# Fitting a minibinder to a PIN domain

How can a small helical protein cover a surface that mixes oily side chains, charged groups and exposed backbone? This site on a PIN domain from Thermoprotei has all three, and burying its nonpolar patches risks leaving its polar groups without partners. Every structure and binding effect described here is computed rather than measured.

Target sequence: MRVILDTSFLLPFLGIRTDEPVMKALPRLRGHELYYSELSVLEALWKIVKVVSPDGVEVVLRGLSEVRGHMRRAEVDEGAVKAALELYRLGHRDLIDGLLYGTALSHGFKLLTIDRTLTDFVRGKGYPDVFIGPDEL

Starting binder: MKILKLSKKDKKKIKKELKKLDKDAPLLEATMVFMPLASEALPSDYTPEEDKQFLKMAVKAEEQFKKDNQ

Here is the predicted structure of the unmutated complex.
């Protein structure tokens, strides 16, 4: 599958432990075409600034280099922005989630996430269901 | 304050699974092996102190993987 990763699935590649379902799914990423957004990289860095020490910086930088070297970058196009702004107006206030959803929709990717707030909202509004969970890898 | 430590048995299990990778495997694949096994072996809350300790273990695992594949 062509799969774009949400921020939670990027964190382990930066040396950061996260939720058990995400951690357990990491080996199952093999064999898929993996995509990432620089928005998710920014969000990941924002989440880890308080835990990164000088000796951890090299791991974070190496992990980022590995993501950029072995996953494919997905661009946020006009369609992604349109979808994100529509979801925001309808009440989904996490703009990064909306942009990731819109990126998946515009490129024909599956969005790998465990975020039930996002998935329930999108499905409840009748938008296309592009989601997969870790169990569907 | 909890001190996060992998047991000798857990370290051996992780090393065994890492050796199954091709020696040319990128570090990204080593991460796919190490992170879930280390996380499963360690009970923890996600406090900043515990996350710093876990990050240090990831640093050491990366260094060891690079040494073993030279």
């Amino acid at each position: 599958m062509r799969v774009i990763l949400d921020t939670s699935f990027l964190l382990p590649f930066l040396g950061i432990r996260t939720d058990e379902p995400v951690m357990k799914a990491l080996p199952r990423l093999r064999g898929h075409e993996l995509y990432y957004s620089e928005l998710s990289v920014l969000e990941a860095l924002w989440k880890i600034v308080k835990v990164v020490s000088p000796d951890g910086v090299e791991v974070v930088l190496r992990g980022l280099s590995e993501v950029r070297g072995h996953m494919r970058r997905a661009e946020v196009d006009e369609g992604a922005v349109k979808a994100a702004l529509e979801l925001y107006r309808l009440g989904h206030r996490d703009l990064i989630d909306g942009l990731l959803y819109g990126t998946a929709l515009s490129h024909g990717f599956k969005l790998l996430t465990i975020d039930r707030t996002l998935t329930d909202f999108v499905r409840g509004k009748g938008y296309p269901d592009v989601f997969i969970g870790p169990d569907e890898l | 304050m909890k001190i996060l430590k992998l047991s000798k048995k857990d370290k051996k299990k992780i090393k065994k699974e890492l050796k199954k990778l091709d020696k040319d495997a990128p570090l990204l694949e080593a991460t796919m092996v190490f992170m879930p096994l280390a996380s499963e072996a360690l009970p923890s809350d996600y406090t900043p102190e515990e996350d710093k300790q876990f990050l240090k273990m990831a640093v050491k695992a990366e260094e060891q993987f690079k040494k073993d594949n030279q």

Mutations are always in the binder. Each mutant is made from, and compared with, the best design so far.

## 1. K52Q and L55G

Q: In binder helix 3, Lys52 rests against target Val51, and Leu55 against target Gly15 and Gly56. What impact do K52Q and L55G have on binding strength?

A: Predicted strength increases, and both mutations carry forward. Gln52 packs against target Val52 and hydrogen-bonds to Ser53 and the backbone of Val51 and Ser53. Gly55 only grazes the target. Removing leucine may let the helix sit closer, though neither mutation is tested alone.

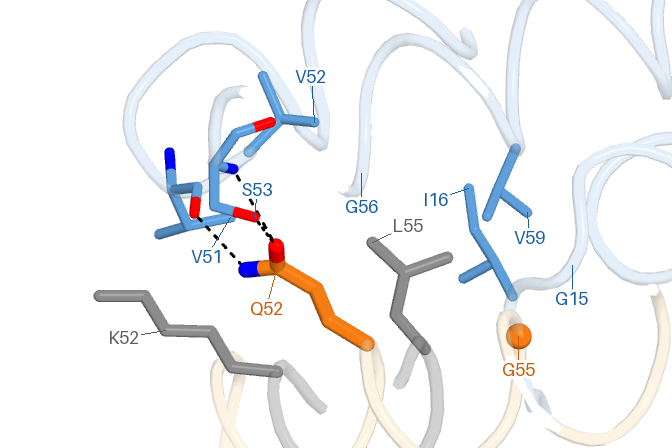
K52Q and L55G near target Gly15, Val51 and Ser53, with old side chains gray, new ones orange and target residues blue. Only one of the repeated predictions is pictured each time, with dashes for its possible hydrogen bonds; the text counts only contacts that most of the models share.

## 2. Q52F

Q: Binder Gln52 now makes those hydrogen bonds around target Ser53. Is Q52F a help, a hindrance, or neither?

A: A predicted hindrance, so Gln52 stays. The ring lies against target Gly56, which probably does not repay the lost hydrogen bonds in this design.

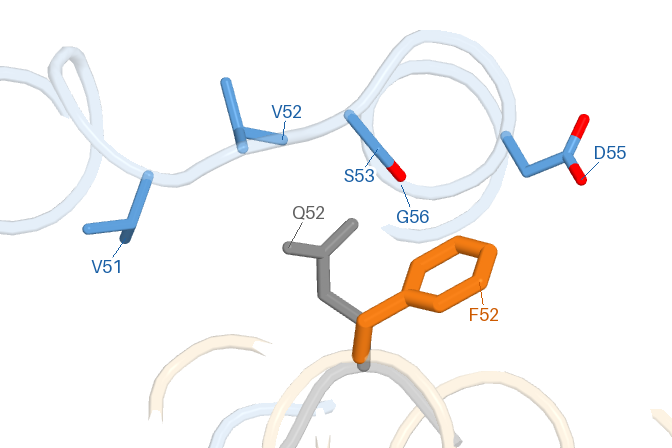
Q52F beside target Val51, Ser53 and Gly56.

## 3. E62Y

Q: Glu62 in binder helix 3 forms a salt bridge with target Arg62. If I introduce E62Y, does binding go down?

A: No, it is predicted to go up, and E62Y is kept. Tyr62 hardly reaches the arginine, while binder Leu27 gains contacts with target Arg62 and Glu66. Other contacts are lost, so the cause of the improvement is unclear.

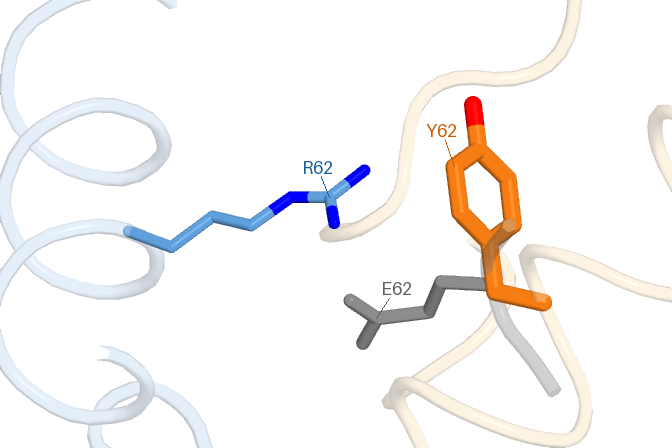
E62Y beside target Arg62.

## 4. E49S and F54N

Q: In binder helix 3, Glu49 touches target Val51 and Phe54 lies against target Arg17. How do E49S and F54N affect binding strength?

A: Computed strength decreases sharply, and the pair is dropped. Ser49 has no lasting contact, Asn54 only brushes the target, and binder Asp51 loses its backbone hydrogen bond to target Arg17. The smaller side chains may leave this stretch poorly supported.

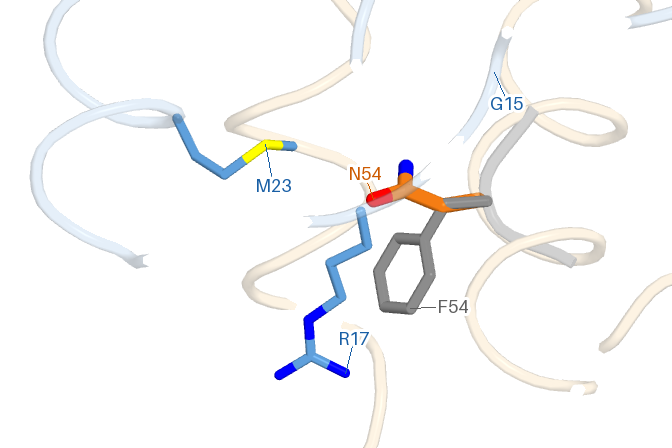
F54N near target Gly15, Arg17 and Met23.

## 5. Q52Y

Q: Binder Gln52 hydrogen-bonds to the backbone of target Val51 and Ser53. What is the verdict on Q52Y?

A: A hindrance, by prediction, so glutamine remains. Tyr52 packs among target Ile16, Val52, Gly56 and Val60 and bonds to the Gly56 backbone. However, binder Asp51 and Lys56 lose hydrogen bonds, suggesting that fitting the ring disturbs its neighbors.

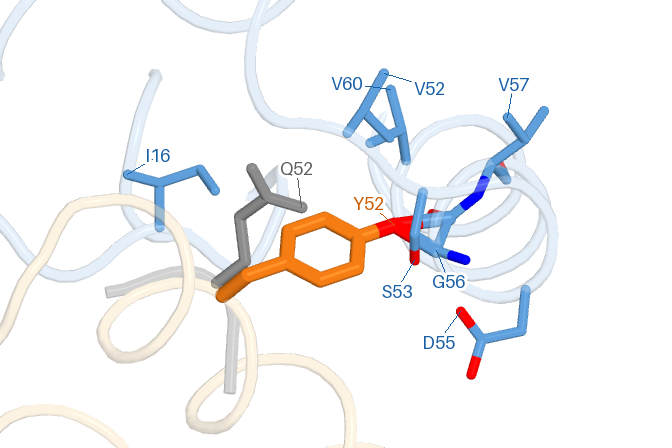
Q52Y among target Ile16, Val52, Gly56 and Val60.

## 6. M32Y and P36I

Q: In binder helix 2, Met32 nestles among target Phe13, Leu26, Leu29 and Arg30, while Pro36 meets target Leu26 and Pro27. Does binding fall with M32Y and P36I?

A: Yes, predicted binding drops steeply, and neither is kept. The binder cannot be placed reliably, so there are no new contacts to read. The bulkier pair may overfill a snug patch.

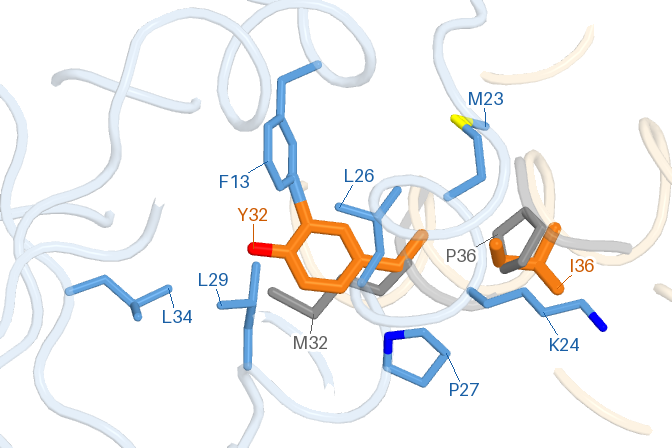
M32Y and P36I with target Phe13, Leu26 and Pro27.

## 7. L28V

Q: Leu28 in binder helix 2 touches target Phe13, Glu66 and Met71, and its backbone bonds to Glu66. What does L28V do to binding strength?

A: Modelled strength is essentially unaffected, and Leu28 stays. Valine trades target Met71 for His70 and retains the rest, so either aliphatic side chain seems adequate.

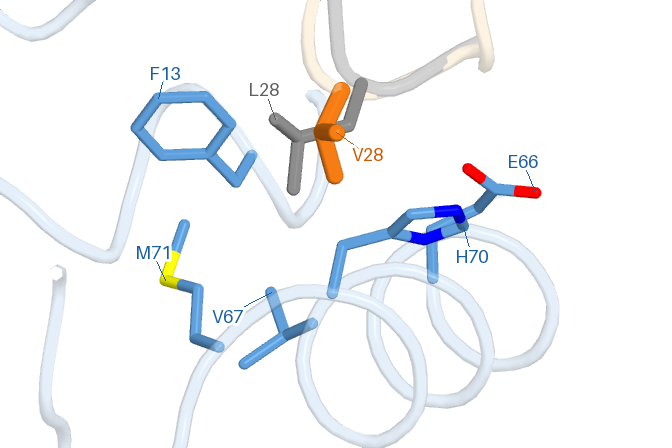
L28V near target Phe13, Glu66, His70 and Met71.

## 8. G55F and K56L

Q: Binder Gly55 shares a backbone hydrogen bond with target Gly15. Its neighbor Lys56 bonds to target Ser53 and pairs with target Asp55. Do G55F and K56L help, hinder, or neither?

A: They hinder predicted binding and are set aside. Phe55 meets target Gly15 and Val59, and Leu56 meets target Glu58 and Val59, but the old polar bonds disappear. The ring may hold the two backbones apart.

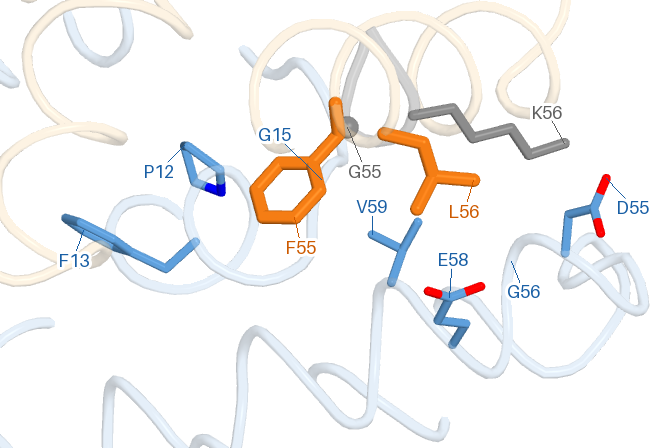
G55F and K56L near target Gly15, Asp55, Glu58 and Val59.

## 9. L27F

Q: Leu27 in binder helix 2 leans on target Arg62 and Glu66, with a backbone bond to the latter. If I make L27F, does binding weaken?

A: No, it is expected to hold steady, and Leu27 remains. Phenylalanine makes the same contacts, so its extra bulk apparently adds little.

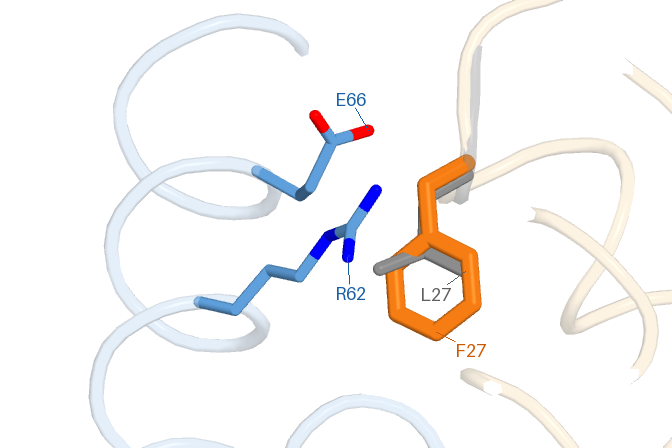
L27F beside target Arg62 and Glu66.

## 10. S39D and E63R

Q: Ser39 in binder helix 2 touches target Arg17 and Met23, and Glu63 in helix 3 pairs with target Arg62. What is the impact of S39D and E63R?

A: Predicted binding strength decreases, so both are discarded. Asp39 gains a salt bridge to target Arg17, but binder Tyr46 and Asp51 lose contacts there. Arg63 puts positive charge beside target Arg62. Repulsion, disturbance around Arg17, or both could be responsible.

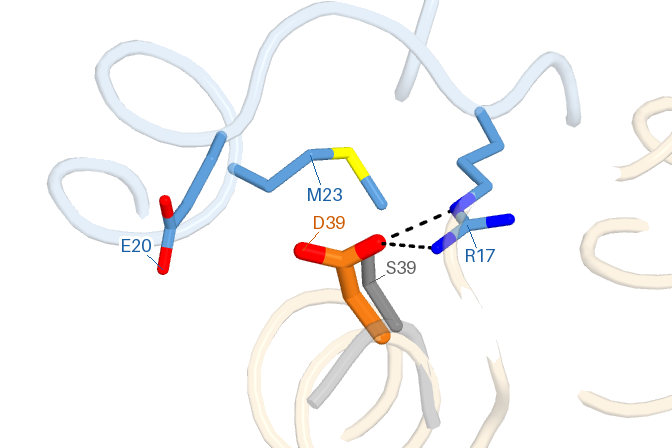
S39D near target Arg17, Glu20 and Met23.

## 11. L21Q and G55E

Q: Leu21, in a binder loop, skims target Arg30, and Gly55 bonds backbone to backbone with target Gly15. What is your verdict on L21Q with G55E?

A: A severe hindrance in the prediction, and neither carries forward. No dependable bound arrangement emerges. Glutamate may crowd the target backbone and bury a charge, but L21Q could also contribute.

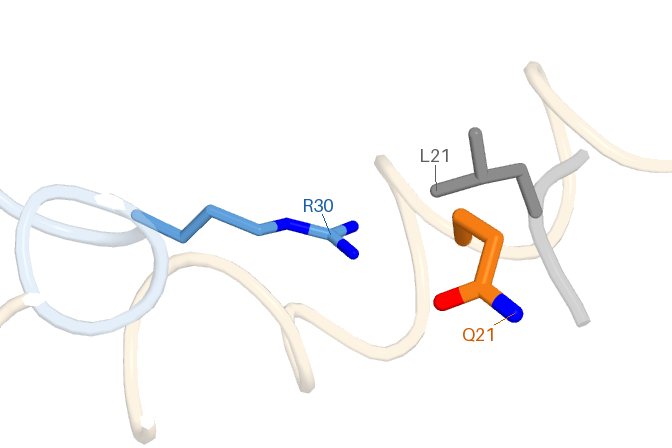
L21Q near target Arg30, with the mutant laid onto the earlier design's pose.

## 12. S44G and K56T

Q: Binder loop residue Ser44 just reaches target Arg17, while Lys56 engages target Ser53 and Asp55. With S44G and K56T, does binding go down?

A: No, computed binding goes up, making this the best design so far. The Gly44 backbone hydrogen-bonds to target Arg17. Thr56 gives up lysine's bonds and merely grazes target Val59, and binder Gln52 loses its bond to target Val51. Glycine's flexibility may help the loop settle, but the two mutations' effects are not separated.

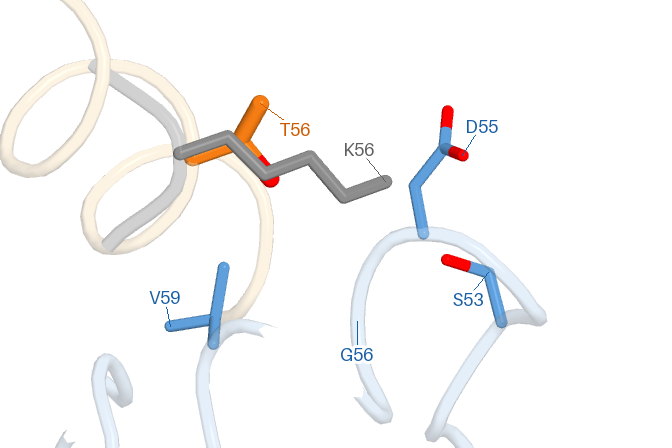
K56T near target Ser53, Asp55 and Val59.

## 13. T31I and Q52F

Q: Thr31 in binder helix 2 touches target Phe13, and Gln52 now rests on target Ile16. How does binding strength respond to T31I and Q52F?

A: Predicted strength is about the same, so neither is adopted. Ile31 still meets target Phe13, and Phe52 spreads across a target patch including Ile16, Val52 and Val60. Q52F may cost less now that glutamine has no hydrogen bonds to lose, or T31I may offset it.

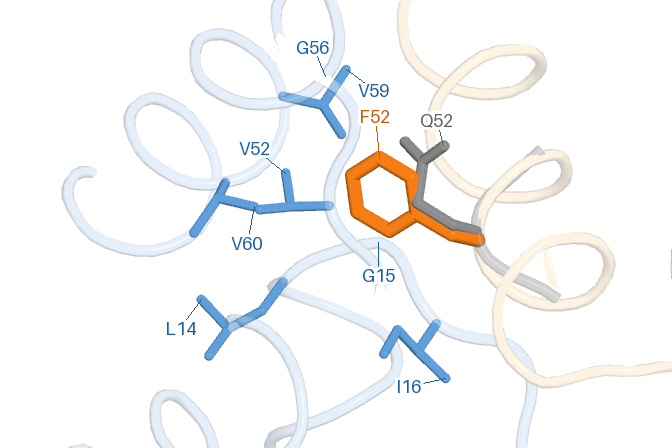
Q52F among target Ile16, Val52, Val59 and Val60.

## 14. L28V and D51E

Q: Binder Leu28 contacts target Phe13, Glu66 and Met71. Asp51 in helix 3 holds target Arg17 by packing, a salt bridge and a backbone bond. Are L28V and D51E a help, a hindrance, or neither?

A: Neither, really, as modelled, and the design stays as it is. Val28 again swaps target Met71 for His70. Glu51 preserves the hold on target Arg17, probably because it keeps the negative charge.

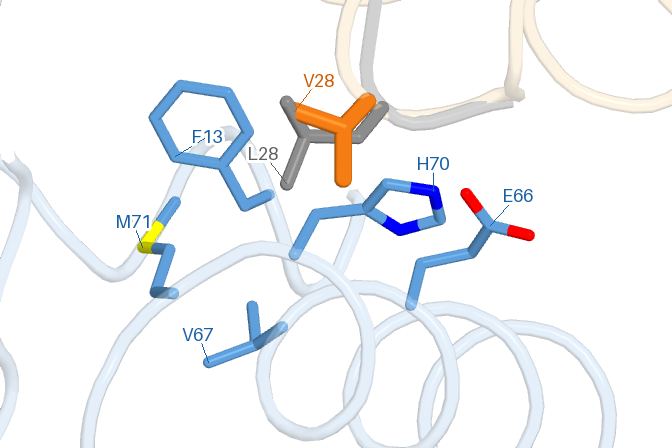
L28V with target Phe13, Glu66, His70 and Met71.

## 15. M32W and G55Q

Q: Binder Met32 sits against target Phe13, Leu26 and Arg30, and Gly55 bonds to target Gly15. If I introduce M32W and G55Q, does binding drop?

A: Yes, the predicted drop is large, and both are rejected. Trp32 keeps methionine's partners and adds target Leu29. Gln55 bonds to the backbone of target Gly56 in place of Gly15. Binder Pro36, Ser39 and Pro48 lose contacts, suggesting that the added bulk shifts both helices.

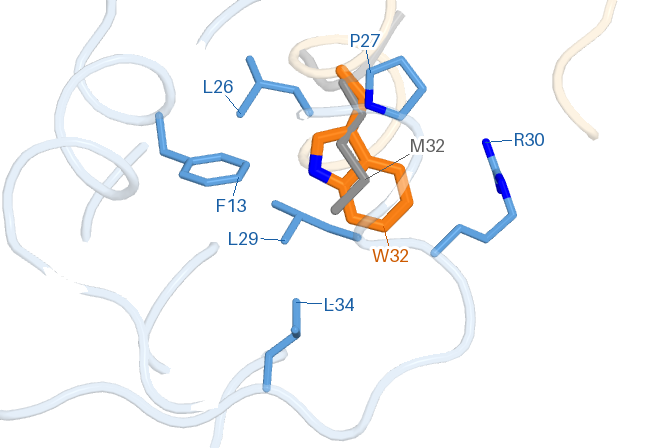
M32W among target Phe13, Leu26, Leu29 and Arg30.

## 16. P26S and D51E

Q: Pro26, in the loop before binder helix 2, touches target His70, and Asp51 pairs with target Arg17. What effect do P26S and D51E have?

A: Computed binding strength is little changed, and neither is retained. Ser26 and Glu51 reproduce the old contacts, which likely explains the tolerance.

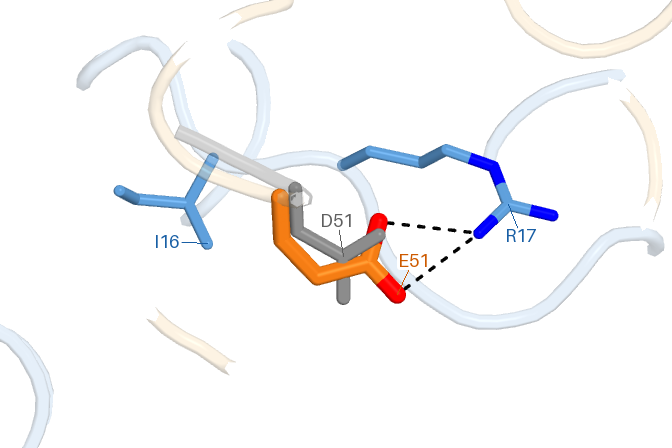
D51E beside target Ile16 and Arg17.

## 17. P26L and Y62L

Q: Binder Pro26 lies against target His70, and Tyr62 makes faint contact with target Arg62. Would P26L with Y62L help, hinder, or do neither?

A: It is predicted to hinder greatly and is not kept. The binder's placement is too uncertain to show new contacts, and the modest old ones do not explain so large a loss.

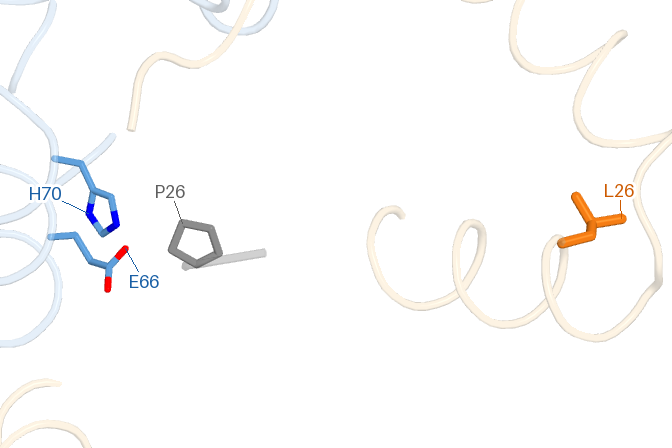
P26L near target Glu66 and His70, with the mutant laid onto the earlier design's pose.

## What this target wants from a binder

The best design overall is mutant 12, carrying S44G, K52Q, L55G, K56T and E62Y. Its predicted binding is far better than the start's, and its interface is modelled with confidence.

Final binder: MKILKLSKKDKKKIKKELKKLDKDAPLLEATMVFMPLASEALPGDYTPEEDQQFGTMAVKAYEQFKKDNQ

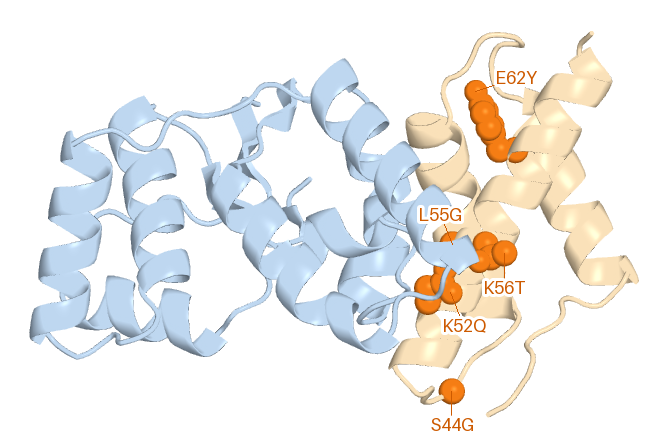
The final complex, with the target pale blue, the binder pale orange and side chains that differ from the start as orange spheres.

On binder helix 2, the predictions favor moderately sized nonpolar side chains: Leu28, Met32, Met35 and Pro36 cover the target patch around Phe13, Met23 and Leu26. Binder position 27 also accepts phenylalanine, and 28 accepts valine.

They also favor surrounding target Arg17, with hydrogen bonds from binder Ser39 and the Gly44 backbone, packing from Tyr46 and Phe54, and an acidic residue at 51. Along helix 3 they favor glutamine at 52, glycine at 55 against target Gly15, and tyrosine over glutamate at 62, with Glu63 facing target Arg62.

The predictions discourage large side chains at binder position 55, aromatic rings at 32, shrinking Phe54 and positive charge at 63, though each warning comes from paired mutations. They also discourage trading established hydrogen bonds for extra packing, as a ring at 52 can do.